# Single-residue swaps in a nanobody designed against a KTSC domain-containing protein

The target was a KTSC domain-containing protein from Bacillales, and the sequence used may represent only one domain of it.

Target sequence: MIYGTKLLETDTEIFIAALTKTPVYVWSLDSLGVYYQVNSGFIVKYTPDEVQIHPEQDSSMTKWYSRETNEFSIRF

The binding site combined a helical face with neighbouring strands and loops. The binder was a 116-residue nanobody (VHH).

Starting design: QLQLVESGGGLVQAGGSLRLSCTASGSTYEMGWFRQGPGKEREFVAVISWDGSETYYVDSVKGRFTISRDNAKNTLYLQMNSLKSEDTAVYYCAAADARDLYGGYWGKGTRVTVSS

Predicted starting complex, target first:
């Protein structure tokens, strides 16, 4: 694969990733726009404002991430 | 709970055409077609946005399949032309519910068999 990661920018891309159970990375941004955290998991639900992620660790609880302060990507 | 019912599957010779339909019991957001061939995992085929303005296709069907929707009828379509034996699969309708944008409602599937 030529690509490293692909940013999921549209509801359609998020929908596809959720239904294919594609692992995603969650890149968290602080108030200055600087990345401070990376998580991984699977998309469970989404709304216009948030995406719910189930962490790769099965015992971990799901968590909602704001689409305003987080970016979501897949690896090829 | 949102329910999805597919129809239009059947047996067709290679090079032929079929049109699949999927009727939803309520308003939907994103909708799409996925398929599972013999011995394979379920794969994305085509997805369409709620207003029809964006469509996405897996490379193997581009130029042959056309996804469309009629929101007045809560119905999703897949026009499948120039069918190949590798298109043989159970085709599933999938949708996000407009009320909660939940990405996980599936139909029971409709079988498409393409004979050579």
């Amino acid at each position: 694969m030529i690509y490293g990661t692909k940013l999921l920018e549209t509801d359609t891309e998020i929908f596809i990733a959720a239904l294919t159970k594609t692992p995603v990375y969650v890149w968290s941004l602080d108030s200055l726009g600087v990345y401070y955290q990376v998580n991984s998991g699977f998309i469970v639900k989404y709304t216009p404002d948030e995406v719910q992620i189930h962490p790769e660790q099965d015992s971990s609880m799901t968590k909602w991430y704001s689409r305003e302060t987080n970016e979501f990507s897949i690896r090829f | 709970q949102l329910q999805l019912v597919e129809s239009g599957g059947g047996l067709v010779q290679a090079g032929g055409s079929l049109r699949l339909s999927c009727t939803a019991s309520g308003s939907t957001y994103e909708m799409g077609w996925f398929r599972q061939g013999p011995g394979k995992e379920r794969e994305f085929v085509a997805v369409i946005s709620w207003d029809g303005s964006e469509t996405y296709y897996v490379d193997s069907v581009k130029g042959r399949f056309t996804i469309s929707r009629d929101n007045a009828k809560n119905t999703l379509y897949l026009q499948m032309n120039s069918l190949k034996s590798e298109d043989t699969a159970v085709y599933y309708c999938a949708a996000a519910d407009a009320r909660d944008l939940y990405g996980g409602y599936w139909g029971k599937g409709t079988r498409v068999t393409v004979s050579s």

On the target, the helical part of the site comprised Asp11, Thr12, Phe15, Ile16, Ala18, Leu19 and Thr20. Strands supplied Val44, Lys45, Tyr46, Thr47 and Trp64, and loops supplied Thr10 and Pro48.

All structures and binding outcomes described here were computed, not measured. Numbering is sequential along each chain and follows no antibody scheme. Each variant was made from, and compared with, the best design so far, termed the reference.

## Glu30→Phe

Binder Glu30 lay against target Asp11, Thr12 and Phe15 and hydrogen-bonded to Thr12, with its negative charge close to that of Asp11. The phenylalanine variant was a poorer predicted binder and was set aside. It could not be placed reliably on the target, so the cause is uncertain, but removing the like-charge pairing was not enough to help.

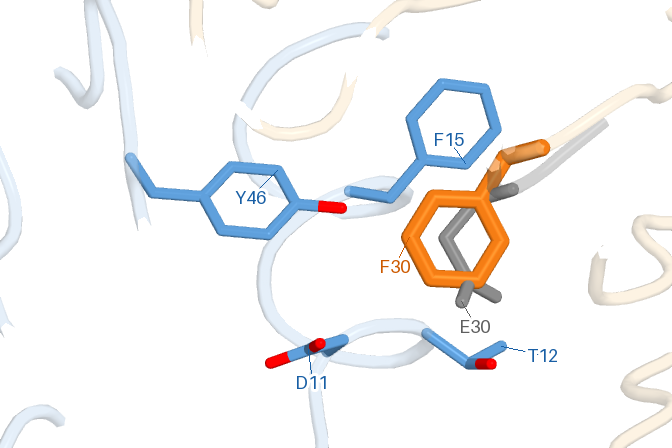
Glu30→Phe, with the old side chain in gray, the new one in orange, and target Asp11, Thr12, Phe15 and Tyr46 in blue. Here and below, any dashes link polar atoms that lie close in one sampled model; some don't hold up in repeat predictions, and the text doesn't count them.

## Gly103→Pro

Binder Gly103 only grazed target Leu19, Val44 and Tyr46. With proline, computed binding went up, and this variant became the reference. The ring nestled against target Phe15, Ala18, Leu19, Val44 and Tyr46, probably filling a hydrophobic hollow between helix and strand while stiffening the binder loop. Binder Glu30 and Glu54 also gained hydrogen bonds to target Tyr46 and Thr10, respectively, while binder Tyr29 lost its hold on target Asp11.

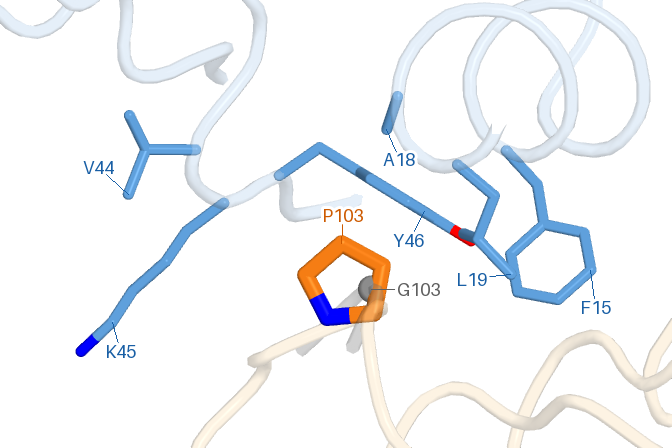
Gly103→Pro beside target Phe15, Ala18, Leu19, Val44 and Tyr46.

## Ala96→Gly

The methyl group of binder Ala96 rested on target Phe15. Its removal was predicted to be damaging, so alanine stayed. Glycine scarcely reached the ring, and the hydrogen bond from binder Glu30 moved from target Tyr46 back to Thr12. Lost nonpolar contact and a looser backbone may both have contributed.

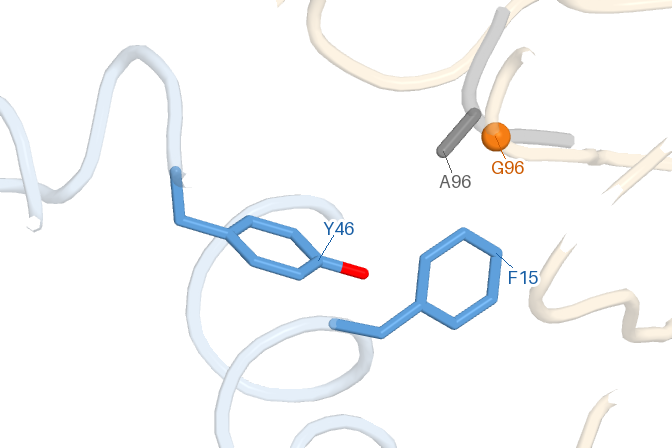
Ala96→Gly beside target Phe15 and Tyr46.

## Val47→Phe

Binder Val47 sat against Thr12, Phe15 and Ile16 of the target helix. Predicted affinity was lower with phenylalanine, and the reference was unchanged. The ring reached target Asp11 and kept Thr12 and Phe15 but gave up Ile16, while binder Glu54 lost its hydrogen bond to target Thr10. The added bulk probably shifted the helix out of its earlier fit.

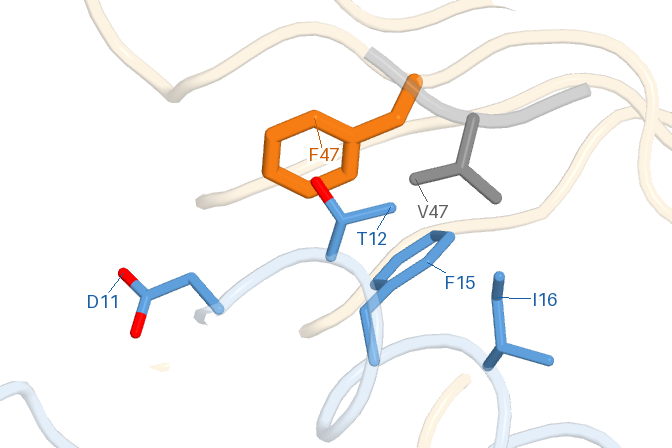
Val47→Phe with target Asp11, Thr12, Phe15 and Ile16.

## Leu101→Ala

In the reference, binder Leu101 leaned on target Thr47. Shortening it to alanine gave a better predicted binder, and the swap was carried forward with Pro103. Ala101 contacted target Lys45 and formed a backbone-to-backbone hydrogen bond with target Tyr46. The smaller side chain apparently let the loop approach closely enough to pair with the strand.

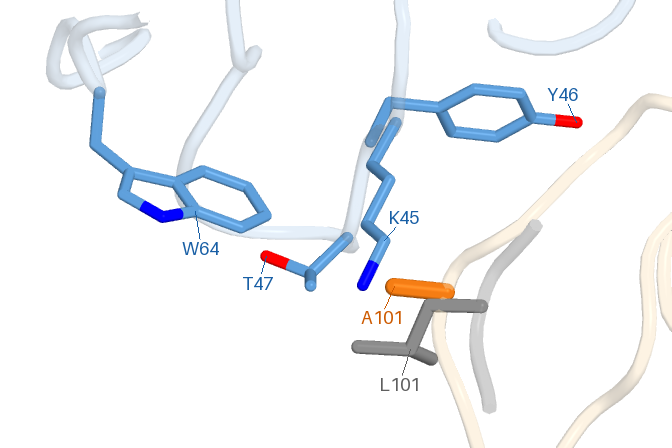
Leu101→Ala with target Lys45, Tyr46, Thr47 and Trp64.

## Val47→Trp

Binder Val47, still touching target Thr12, Phe15 and Ile16, was replaced by tryptophan. The predicted effect was strongly negative, and valine was retained. No dependable binding arrangement emerged. Together with the phenylalanine variant, this suggested too little room for an aromatic side chain against the helix.

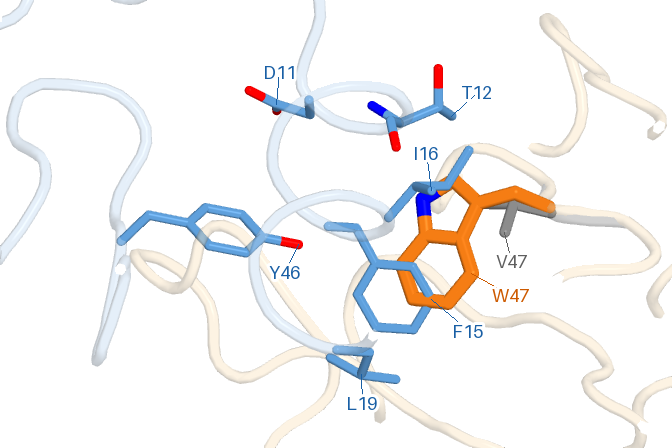
Val47→Trp laid onto the earlier design's pose, with target Asp11, Thr12, Phe15, Ile16, Leu19 and Tyr46.

## Pro103→Thr

Binder Pro103 now contacted target Phe15, Leu19 and Tyr46. Computed binding went down with threonine, so proline remained. Thr103 met target Lys45 instead, suggesting that a more polar, less constrained residue left the hydrophobic hollow unfilled.

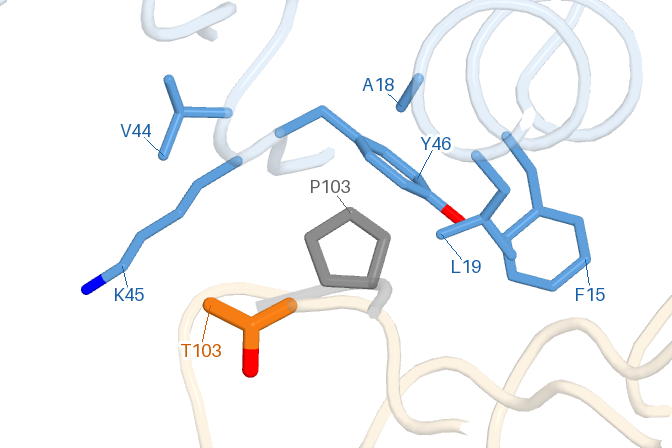
Pro103→Thr near target Phe15, Leu19, Lys45 and Tyr46.

## Gly104→Ser

Binder Gly104 made only marginal contact with target Leu19. The serine variant was a far poorer predicted binder and was discarded. Ser104 did settle against Leu19, and binder Tyr56 gained a hydrogen bond to target Thr10, so the contacts did not explain the loss. The loop may need a backbone conformation that glycine adopts most easily.

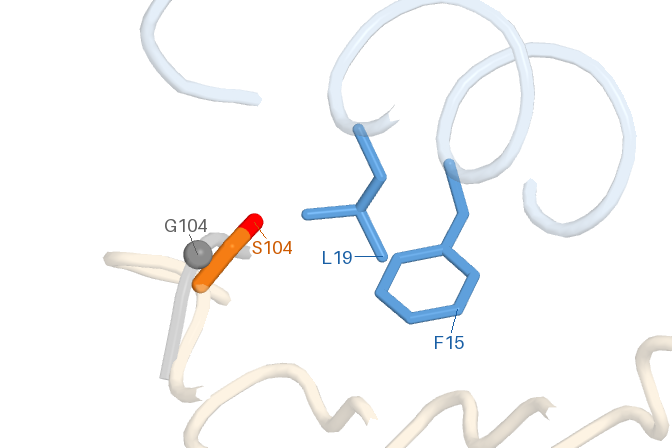
Gly104→Ser near target Phe15 and Leu19.

## Glu30→Pro

Binder Glu30 touched target Asp11, Thr12 and Phe15, and its hydrogen bond now went to target Tyr46. Proline was predicted to be severely damaging and was not adopted. The complex could not be modelled with confidence. Proline cannot supply that side-chain hydrogen bond, and it may also have distorted the backbone.

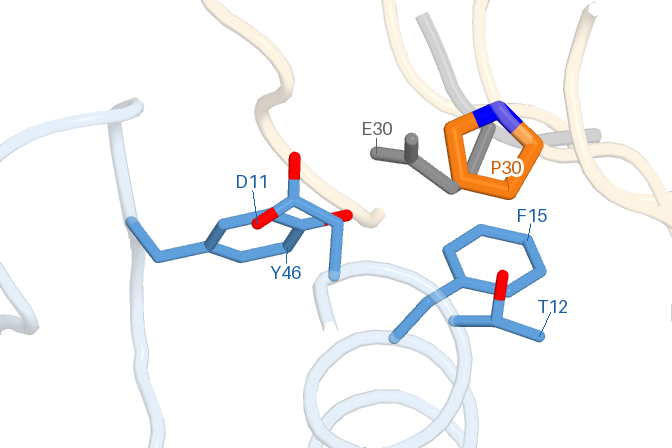
Glu30→Pro with target Asp11, Thr12, Phe15 and Tyr46.

## Ala96→Gly in the presence of Ala101

Binder Ala96, still resting on target Phe15, was again swapped for glycine, this time in the reference containing Ala101. Predicted affinity was much lower, and alanine was kept. As before, contact with Phe15 nearly vanished, and binder Glu30 traded its hydrogen bond to target Tyr46 for one to Thr12. The repeated pattern suggested that the methyl group also helped position its neighbours.

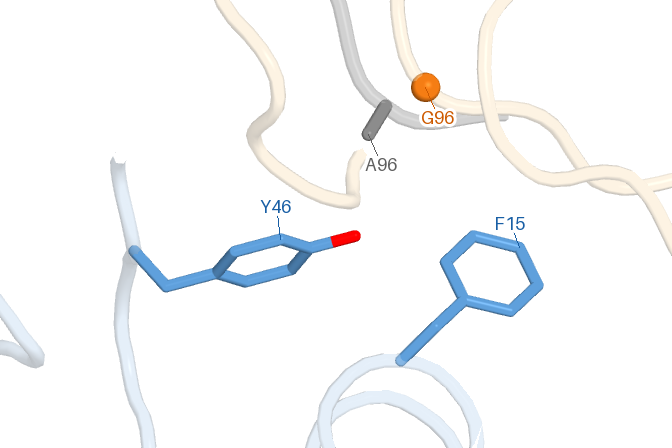
Ala96→Gly with target Phe15 and Tyr46.

## Ala101→Val

Binder Ala101 touched target Lys45 and paired through its backbone with target Tyr46. With valine, computed binding went down sharply, leaving the reference in place. Val101 lay against target Tyr46 and Thr47 but lacked the backbone hydrogen bond. Like leucine, it probably held the loop too far from the strand.

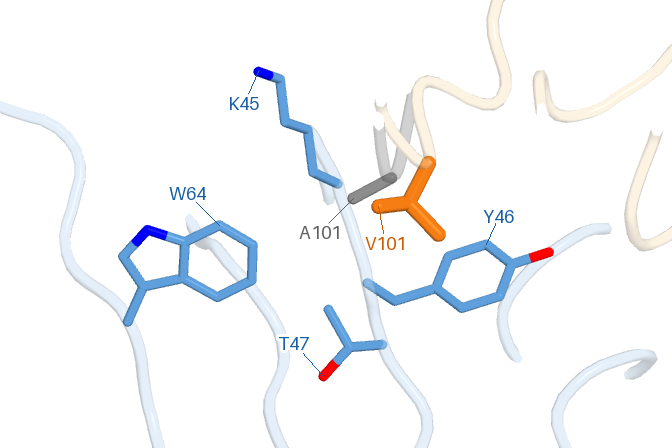
Ala101→Val beside target Lys45, Tyr46, Thr47 and Trp64.

## Ala94→Met

Binder Ala94 lightly brushed target Phe15 and Leu19. Extending it to methionine had a large negative predicted effect, and the swap was dropped. There was no trustworthy model from which to read new contacts. The available space may have been too small for a long side chain.

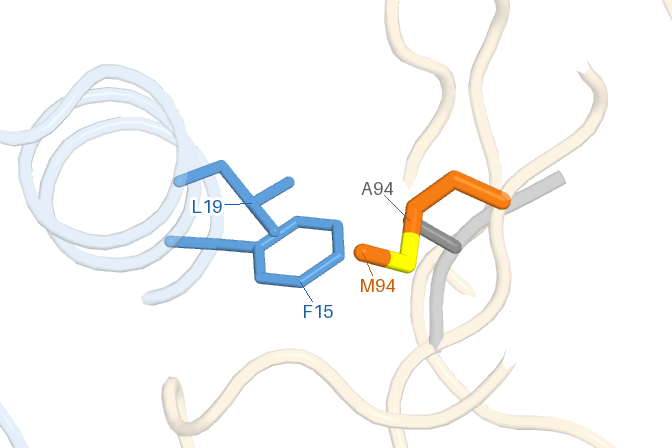
Ala94→Met near target Phe15 and Leu19.

## Gly104→Ala

Binder Gly104, just within reach of target Leu19, was changed to alanine. Predicted affinity was far lower, so glycine stayed. Ala104 contacted Leu19, but binder Pro103 lost target Phe15 and Leu19, and binder Ala101 lost target Lys45. Taken with the serine result, this suggested that even a small side chain here strains the loop.

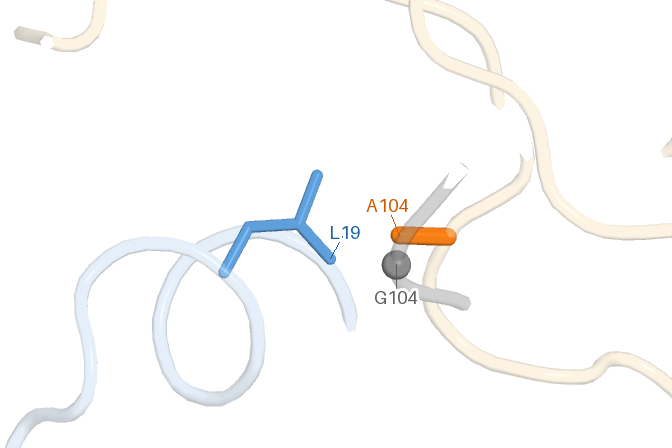
Gly104→Ala beside target Leu19.

## Glu30→His

Histidine replaced binder Glu30, which bridged target Asp11, Thr12 and Phe15 in the helix and Tyr46 in the strand. The result was a much poorer predicted binder, which was not retained. Its position on the target was uncertain. Histidine can form hydrogen bonds, but its ring may not match the reach or charge of glutamate.

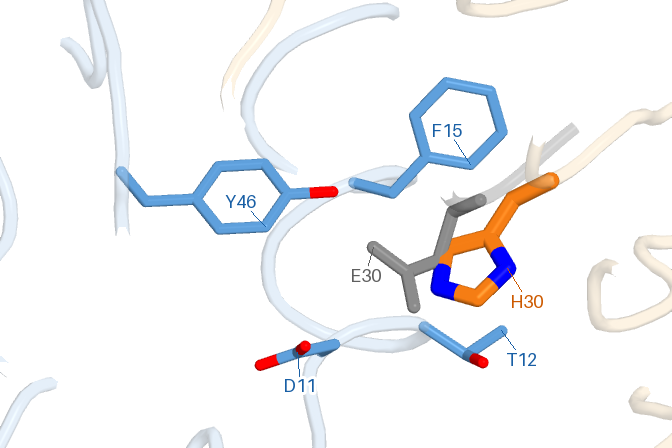
Glu30→His near target Asp11, Thr12, Phe15 and Tyr46.

## Glu30→Tyr

Binder Glu30, with the same helix contacts and hydrogen bond to target Tyr46, was swapped for tyrosine. This was predicted to be highly damaging, and glutamate remained. Again no reliable complex was obtained. The swaps at this position together implied that the shape and hydrogen bonding of glutamate outweighed any repulsion from target Asp11.

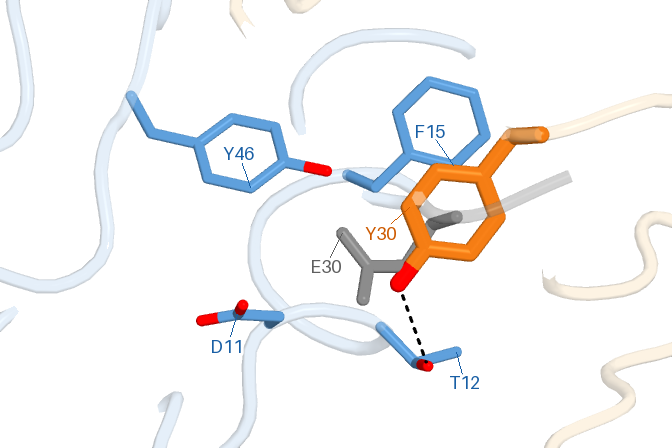
Glu30→Tyr beside target Asp11, Thr12, Phe15 and Tyr46.

## Ala96→Asn

Binder Ala96, seated on target Phe15, was enlarged to asparagine. The predicted effect was negative, and the reference stood. Asn96 kept the Phe15 contact and hydrogen-bonded to target Tyr46, but binder Glu30 lost its own bond to that residue. Binder Ala101 and Pro103 also parted from target Lys45 and Phe15, respectively. The new hydrogen bond seemingly came at the expense of existing interactions.

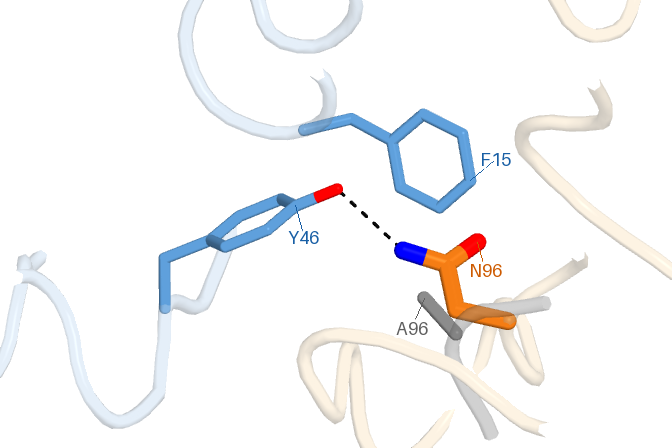
Ala96→Asn with target Phe15 and Tyr46.

## Tyr29→Arg

Binder Tyr29 had no consistent contact with the target in the reference. Arginine was predicted to be advantageous and joined Ala101 and Pro103 in the new reference. Arg29 formed a salt bridge with target Asp11. Its positive charge may also have eased the repulsion between that aspartate and binder Glu30 while leaving the glutamate in place.

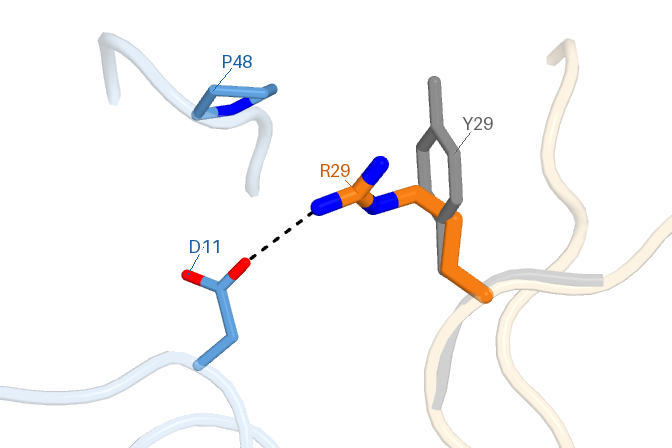
Tyr29→Arg near target Asp11 and Pro48.

## Gly32→Ala

Binder Gly32 hardly reached target Phe15. Predicted affinity was higher with alanine, and the swap was kept. The added methyl group met the Phe15 ring, probably closing a small gap. Nearby, binder Phe34 gained contact with target Ile16 and Thr20, binder Tyr56 shifted from target Ile16 to Thr12, and binder Pro103 lost contact with target Leu19.

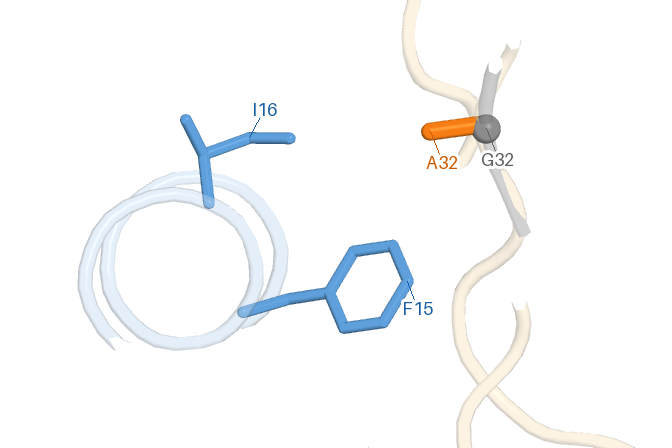
Gly32→Ala beside target Phe15 and Ile16.

## Tyr29→Arg/Gly32→Ala/Leu101→Ala/Gly103→Pro

The best design overall combined these four swaps. It was a far better predicted binder than the starting nanobody, and its interface was modelled with confidence.

Final design: QLQLVESGGGLVQAGGSLRLSCTASGSTREMAWFRQGPGKEREFVAVISWDGSETYYVDSVKGRFTISRDNAKNTLYLQMNSLKSEDTAVYYCAAADARDAYPGYWGKGTRVTVSS

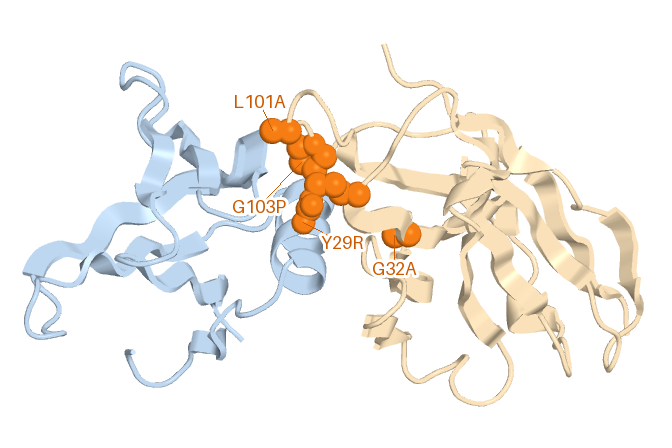
The whole final complex, with the target in pale blue, the binder in pale orange and side chains that differ from the start as orange spheres.

## What the predictions favored against this target

The predictions favored close nonpolar packing around target Phe15, Ile16 and Leu19. Compact binder residues (Ala32, Val47, Ala96 and Pro103) surrounded Phe15, with the proline also reaching target Ala18 and Tyr46. Binder Phe34, Phe44 and Trp106 covered the patch formed by target Ile16, Leu19 and Thr20, although no swap tested their contributions.

Polar interactions bordered this core. Target Tyr46 was best served by glutamate at binder position 30 and by alanine at 101, which was apparently small enough to permit backbone pairing. Target Asp11 was matched by arginine at binder position 29, so adding an opposite charge nearby fared better than any replacement of Glu30.

In the binder, the predictions disfavored aromatic residues at 47, methionine at 94, branched side chains at 101, threonine at 103, and aromatic residues or proline at 30. Glycine had to be judged position by position: alanine was preferred at 32 and 96, and proline at 103, whereas even alanine or serine was costly at 104. A new contact was no guarantee of higher predicted affinity, particularly when, as with Asn96, existing ones were lost alongside it.